Student: The target is the mRNA nuclease HepT from Shewanella oneidensis.

Target sequence: MNDIIINKIATIKRCIKRIQQVYGDGSQFKQDFTLQDSVILNLQRCCEACIDIANHINRQQQLGIPQSSRDSFTLLAQNNLITQPLSDNLKKMVGLRNIAVHDYQELNLDIVVHVVQHHLEDFEQFIDVIKAE

Starting binder: DDDEESLADILRDFFSYAIEEYRRRNGGGFDRKDVEASFSSAISTDDPRIARIARRVLKELLQ

This is the structural model for those sequences.
């Protein structure tokens, strides 16, 4: 397994652990700007690391030239490196990156809470599939 | 880049979840127009792109 991919996997694992630690039971998340900053930063890092891994594999295995970050996961699924459901879930994380850039409006925080509660396992599933390569 | 498609992806995921939770709490039935109006009025964002896509996704999910 490539050293670049190993380092990105380690980054994702550290970020997931930090999110879980900081978010806790979630009861203080919407009232505490520092918790919001930490969770959102680490989610962004997870998203970027997953995109970086996908781009690296697409290049290394010559699977095609992705037209976007979203397309990077499509190419992996088309070549049976990840499942279609996993690809679809990771594409949602590209959208999360775009939402989490600036604005802590109520809708954006609700989406972040939803991701922490239901989509952290998508990052772990991606790691597991990539490690099995 | 893929901003509108990726925003639609995450917004569809969120609203699909939120609508399903609403259905569970209300015994599986709901008036689609009342739910659409309620969720649309609760969209709280200053980004007009996010608001537009969120309303479109919500309408699509409740057809």
């Amino acid at each position: 397994m490539n050293d670049i991919i190993i380092n990105k996997i380690a980054t994702i694992k550290r970020c997931i652990k930090r999110i879980q630690q900081v978010y806790g039971d979630g009861s203080q998340f919407k009232q505490d700007f520092t918790l919001q900053d930490s969770v959102i930063l680490n989610l962004q890092r997870c998203c970027e690391a997953c995109i970086d891994i996908a781009n690296h594999i697409n290049r290394q295995q010559q699977l095609g030239i992705p037209q976007s970050s979203r397309d990077s996961f499509t190419l992996l699924a088309q070549n049976n490196l990840i499942t279609q459901p996993l690809s679809d879930n990771l594409k949602k994380m590209v959208g999360l990156r775009n939402i989490a850039v600036h604005d802590y409006q109520e809708l954006n925080l609700d989406i972040v809470v939803h991701v922490v509660q239901h989509h952290l396992e998508d990052f772990e599933q991606f790691i597991d599939v990539i490690k099995a390569e | 880049d893929d901003d509108e498609e990726s925003l639609a992806d995450i917004l569809r995921d969120f609203f699909s979840y939120a609508i399903e939770e609403y259905r569970r709490r209300n015994g599986g039935g709901f008036d689609r127009k009342d739910v659409e109006a309620s969720f649309s009025s609760a969209i709280s964002t200053d980004d007009p792109r996010i608001a537009r896509i969120a309303r479109r996704v919500l309408k699509e999910l409740l057809q």

All structures and binding effects here, however plausible, are predicted rather than measured.

What does the binder mutation D13E do?

Tutor: It ranks worse than the starting design, which stays. In the binder's first helix, Asp13 forms a salt bridge with target Lys92 and hydrogen bonds with target His114 and His119. The longer glutamate keeps these, but binder Leu7, Asp9 and Ile10 lose some packing, which may explain the drop.

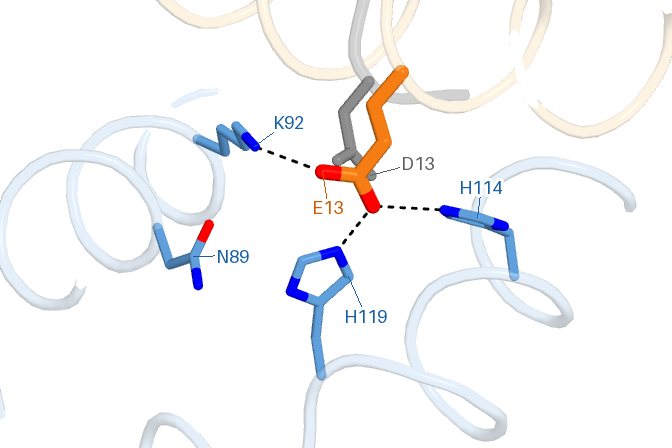
D13E near target Lys92, His114 and His119, with the old side chain gray, the new one orange and target residues blue. Here and below, any dashes link polar atoms that lie close in one sampled model; the description keeps to bonds found in a majority of the models.

Student: What about S6D, I10Y and T45Q together?

Tutor: That design scores far below the start. Binder Ser6 originally hydrogen-bonds to target Asn98, and Ile10 rests against target Lys92, Gly95, Ile99 and Ile111, while Thr45 is peripheral. The mutant cannot be placed reliably. Tyrosine may crowd position 10, but no mutation is isolated.

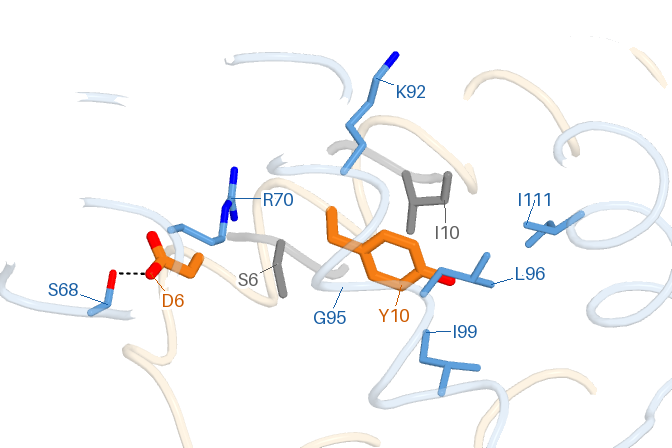
I10Y and S6D, with target Arg70, Lys92, Gly95 and Ile111.

Student: And I10L alone?

Tutor: It ranks better and becomes the best design so far. Leucine keeps target Gly95 and Ile111 and trades Lys92 and Ile99 for Leu96, while binder Ser6 gains hydrogen bonds to target Arg70 and the Lys91 backbone. Leucine is as large as isoleucine but branches farther from the backbone, which probably suits this hydrophobic patch.

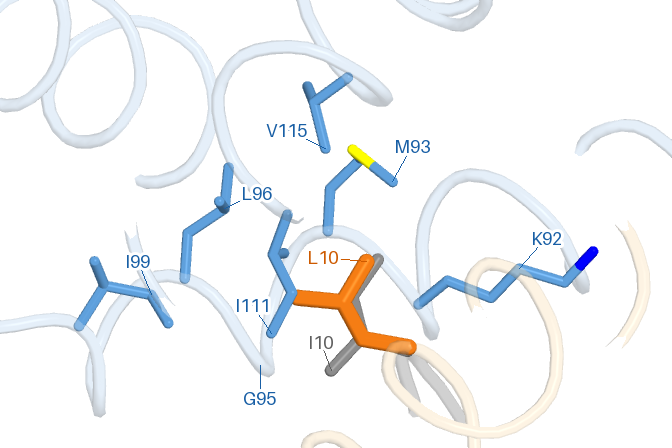
I10L among target Gly95, Leu96, Ile99 and Ile111.

Student: How do I43F, T45I and D46T fare?

Tutor: They score below the best design so far. In the binder's second helix, Phe43 gains packing against target Asn108 and Ile111, and Ile45 grazes target Glu106. Loop residue 46 switches its hydrogen bonding from target Asn108 to Glu106. However, the binder shifts and its Glu5 loses a salt bridge to target Arg70, possibly outweighing the gains.

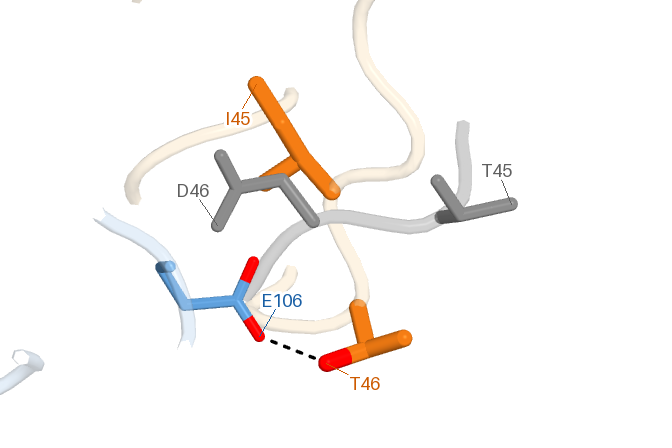
D46T and T45I near target Glu106, with the old binder overlaid on the new pose.

Student: What happens with F14Y?

Tutor: The ranking is essentially unchanged, so Phe14 stays. Either ring lies against target Leu107, Asp110, Ile111 and His114, and the added hydroxyl finds no hydrogen-bond partner on the target.

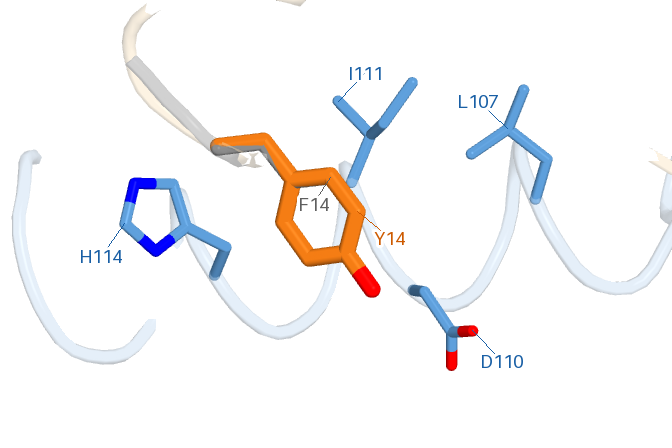
F14Y beside target Leu107, Asp110, Ile111 and His114.

Student: And S6N, D9Q and L10W?

Tutor: This binder is far less likely to bind, by the model, and its placement is uncertain. Glutamine removes the charge that pairs binder Asp9 with target Arg70, asparagine replaces a hydrogen-bonding serine, and tryptophan may be too bulky beside target Gly95. Any of these could contribute.

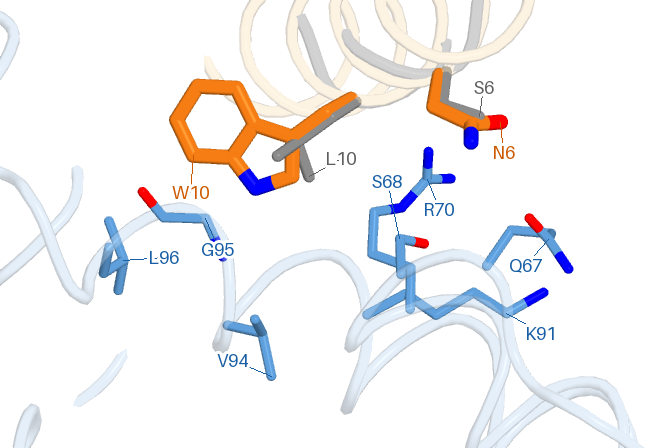
L10W and S6N with target Arg70, Val94 and Gly95, the old binder overlaid on the new pose.

Student: What comes of S40G, D46A and I50L?

Tutor: They score above the best design so far and carry forward. Leu50, in the binder's third helix, settles against target Leu107, which isoleucine only brushes. Binder Ala46 gives up a hydrogen bond to target Asn108, and position 40 has no lasting contact either way. A more hydrophobic surface around target Leu107 may help, though the credit cannot be divided.

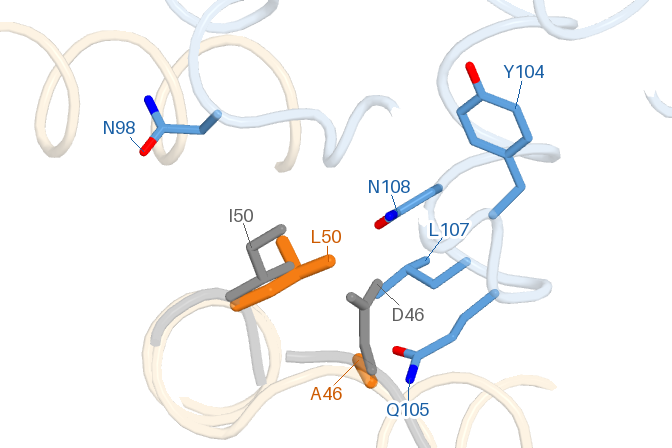
D46A and I50L near target Gln105, Leu107 and Asn108.

Student: How about D3L, S6A and D47P?

Tutor: This step ranks worse. Binder Leu3 still touches target Arg97 but cannot form aspartate's salt bridge, and Ala6 lacks the hydroxyl that bonds to target Arg70 and Lys91. In the binder's loop, Pro47 gains packing against target Gln105, apparently too little compensation.

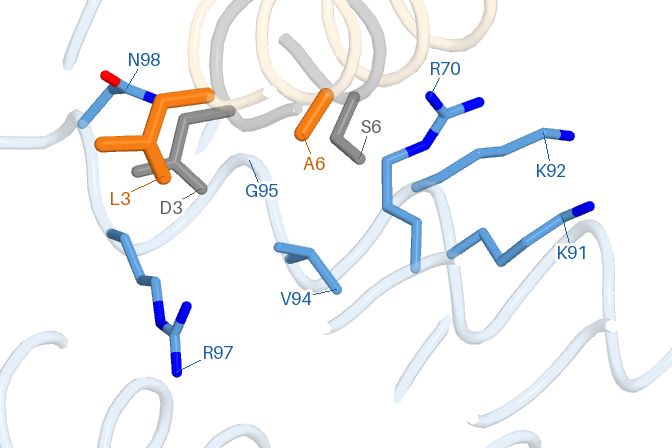
S6A and D3L with target Arg70, Lys91, Val94 and Arg97.

Student: Suppose D3L and S6A come with D13E instead?

Tutor: The result falls far below the best design so far. No dependable pose emerges, so new contacts cannot explain it. Altering polar anchors along the first helix all at once may be too disruptive.

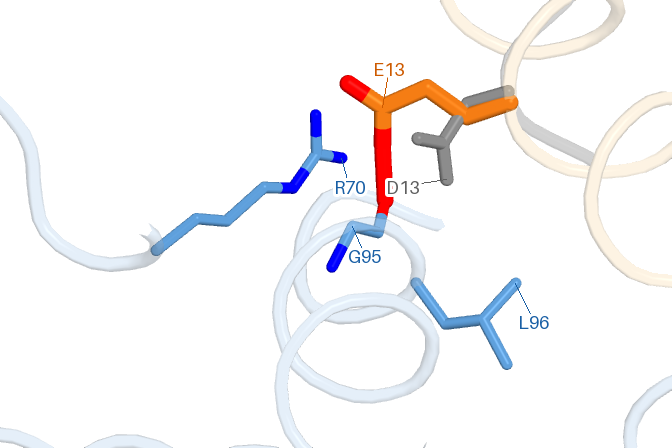
D13E with target Arg70, Gly95 and Leu96, the old binder overlaid on the new pose.

Student: What do S6Y, L7Y and T45Y do?

Tutor: They make binding less likely, by the model. Binder Tyr7 reaches target Ile111 and hydrogen-bonds to Asn108. But Tyr6 loses serine's hydrogen bonds, Tyr45 loses a backbone bond to target Gln105, and binder Asp2 lets go of target Ser68. The larger rings seem to cost more than they add.

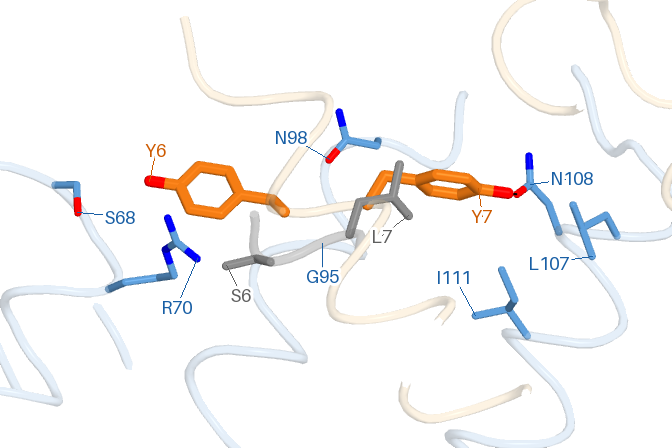
S6Y and L7Y near target Arg70, Asn98, Asn108 and Ile111.

Student: And S16T?

Tutor: It scores about level and is not kept. Although position 16 lies in the binder's first helix, neither serine nor threonine there touches the target consistently.

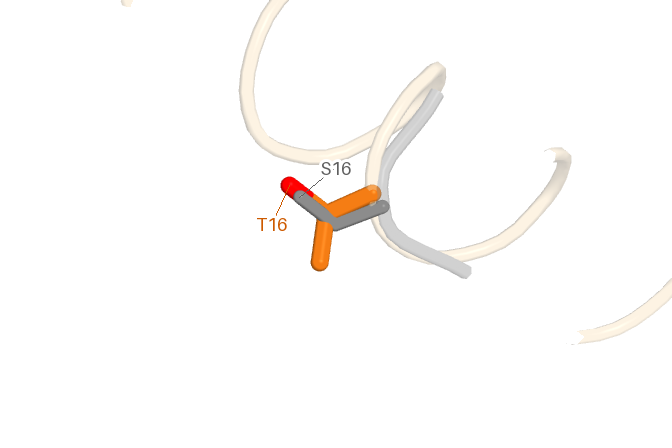
S16T, with no target residue near enough to draw.

Student: What does D13E alone do in the best design so far?

Tutor: Here it ranks about the same, so Asp13 stays. Glutamate preserves the salt bridge to target Lys92 and the hydrogen bonds to His114 and His119. The same mutation ranks worse in the starting design, so its effect appears to depend on the surrounding sequence.

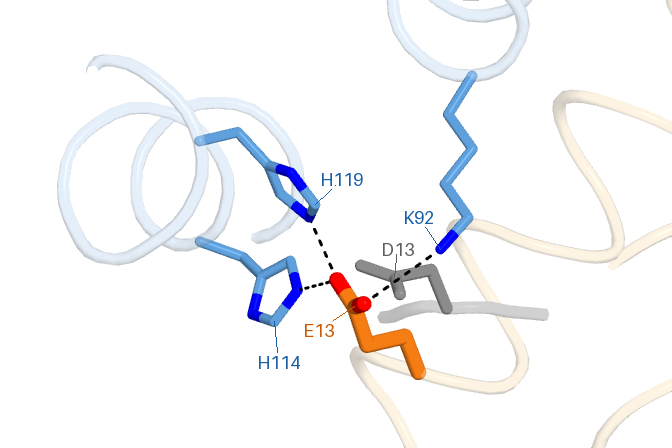
D13E beside target Lys92, His114 and His119.

Student: What about D9Y, L10S and D13F?

Tutor: They rank far worse. The binder adopts a different pose, with Tyr9 and Phe13 touching target Arg70 and Lys92 without the former salt bridges. Small, polar Ser10 leaves target Leu96 and Ile111 and hydrogen-bonds to Arg70 and Asn98. Losing charge pairing and hydrophobic packing together probably undoes the original fit.

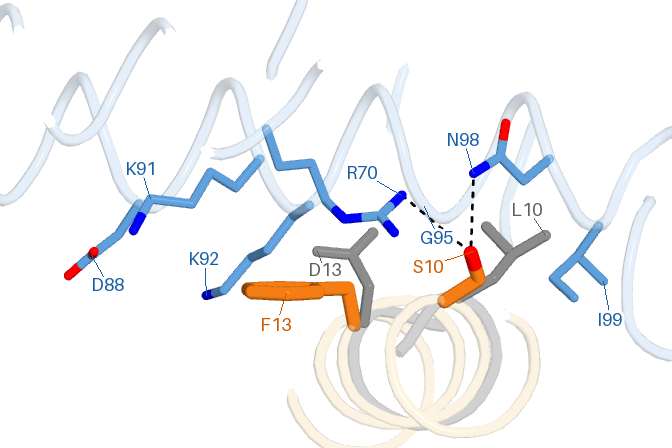
L10S and D13F with target Arg70, Lys92 and Asn98, the old binder overlaid on the new pose.

Student: How do D3Q, D13E and D47S compare?

Tutor: They score below the best design so far. Binder Glu13 retains aspartate's partners, and Ser47 gains a backbone hydrogen bond to target Gln105. Neutral Gln3, however, loses the salt bridge to target Arg97, and binder Leu10 slips off target Ile111. Either loss might matter.

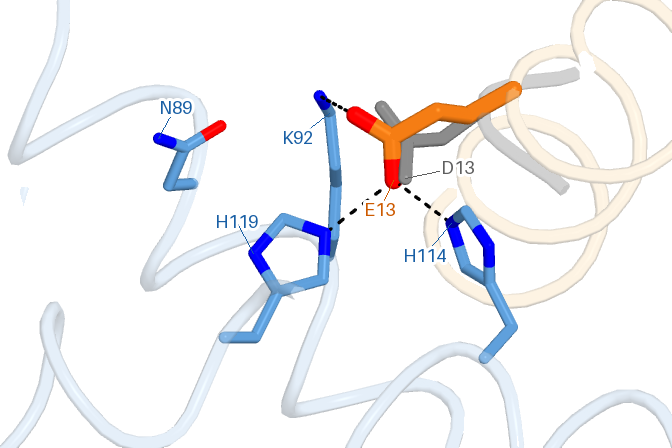
D13E with target Asn89, Lys92, His114 and His119.

Student: And D3T, D13N and T45Q?

Tutor: By the model, this design is less likely to bind. Binder Asn13 still hydrogen-bonds to target His114 and His119, and Gln45 keeps the backbone bond to target Gln105. Neutralizing positions 3 and 13 removes the salt bridges to target Arg97 and Lys92, suggesting that charge matters beyond hydrogen bonding.

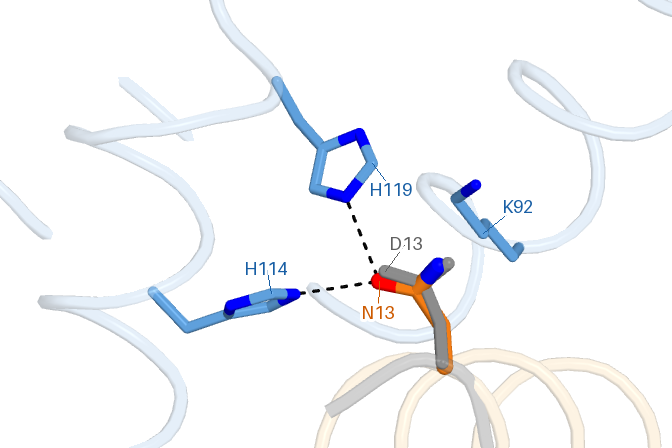
D13N beside target Lys92, His114 and His119.

Student: What happens with D13E, Y17H and A42T?

Tutor: The combination ranks better and becomes the best design so far. Binder Glu13 keeps the same partners, Thr42 lies against target Glu106 and Leu107 as alanine does, and His17 retains target His114 but loses His118. Elsewhere, binder Asp3 trades its salt bridge with target Arg97 for more contact with Asn98, and binder Glu4 meets target Ile99. These exchanges do not clearly explain the gain.

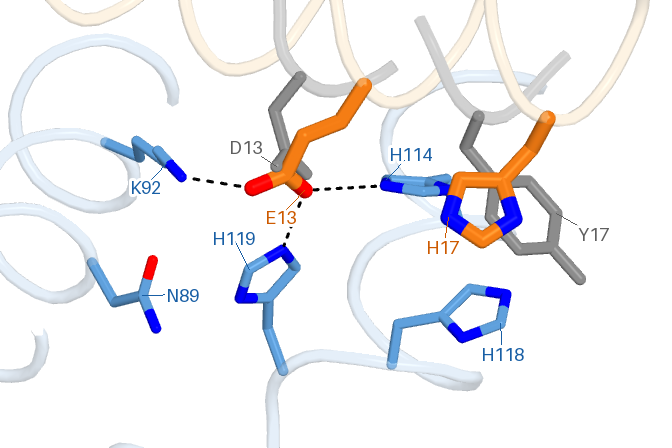
D13E and Y17H near target Lys92, His114, His118 and His119.

Student: And S6I, E13D and H17Y?

Tutor: That step ranks worse and is dropped. Binder Asp13 keeps glutamate's contacts and Tyr17 regains target His118, while Ile6 loses serine's hydrogen bond to target Arg70. That loss fits the other replacements of Ser6, although the reversions may also contribute.

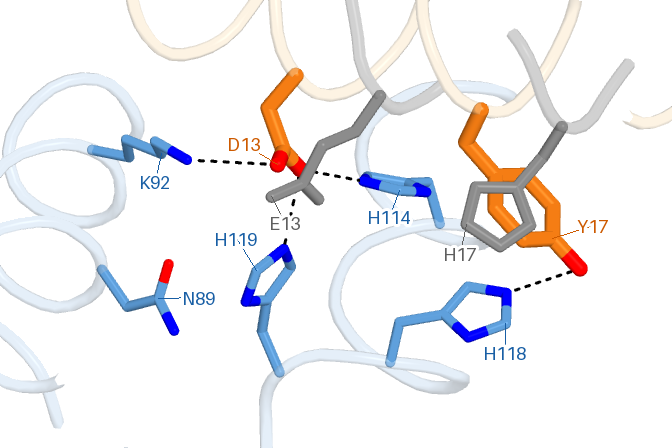
E13D and H17Y near target Lys92, His114, His118 and His119.

Student: Which design is best overall?

Tutor: The one carrying I10L, D13E, Y17H, S40G, A42T, D46A and I50L. It ranks far better than the start, and its interface is predicted with confidence.

Final binder: DDDEESLADLLREFFSHAIEEYRRRNGGGFDRKDVEASFGSTISTADPRLARIARRVLKELLQ

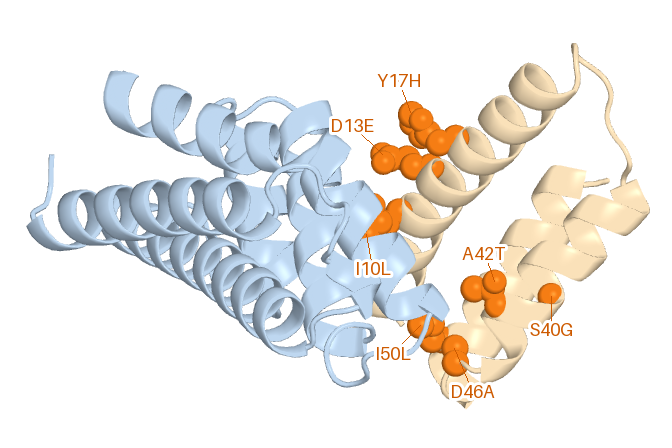
The final complex, with the target pale blue, the binder pale orange and side chains that differ from the start as orange spheres.

Student: So what does this target want from a binder?

Tutor: The predictions favor a first helix with a hydrophobic center flanked by polar anchors. Leucine at binder position 10, facing target Ile111, is the only improvement traced to a single mutation. Position 14 accepts phenylalanine or tyrosine against target His114. Position 13 favors an acid that reaches target Lys92, His114 and His119, with the preferred length depending on context. Toward the helix's start, the favored binder residues are Ser6, bonding to target Arg70, and Asp3, near target Arg97 and Asn98. Beyond that helix, uncharged binder Thr42, Ala46 and Leu50 cover target Leu107.

The predictions disfavor large aromatics or serine at position 10, replacing Ser6, and neutralizing the acids at 3, 9 and 13, although these warnings all come from combined mutations.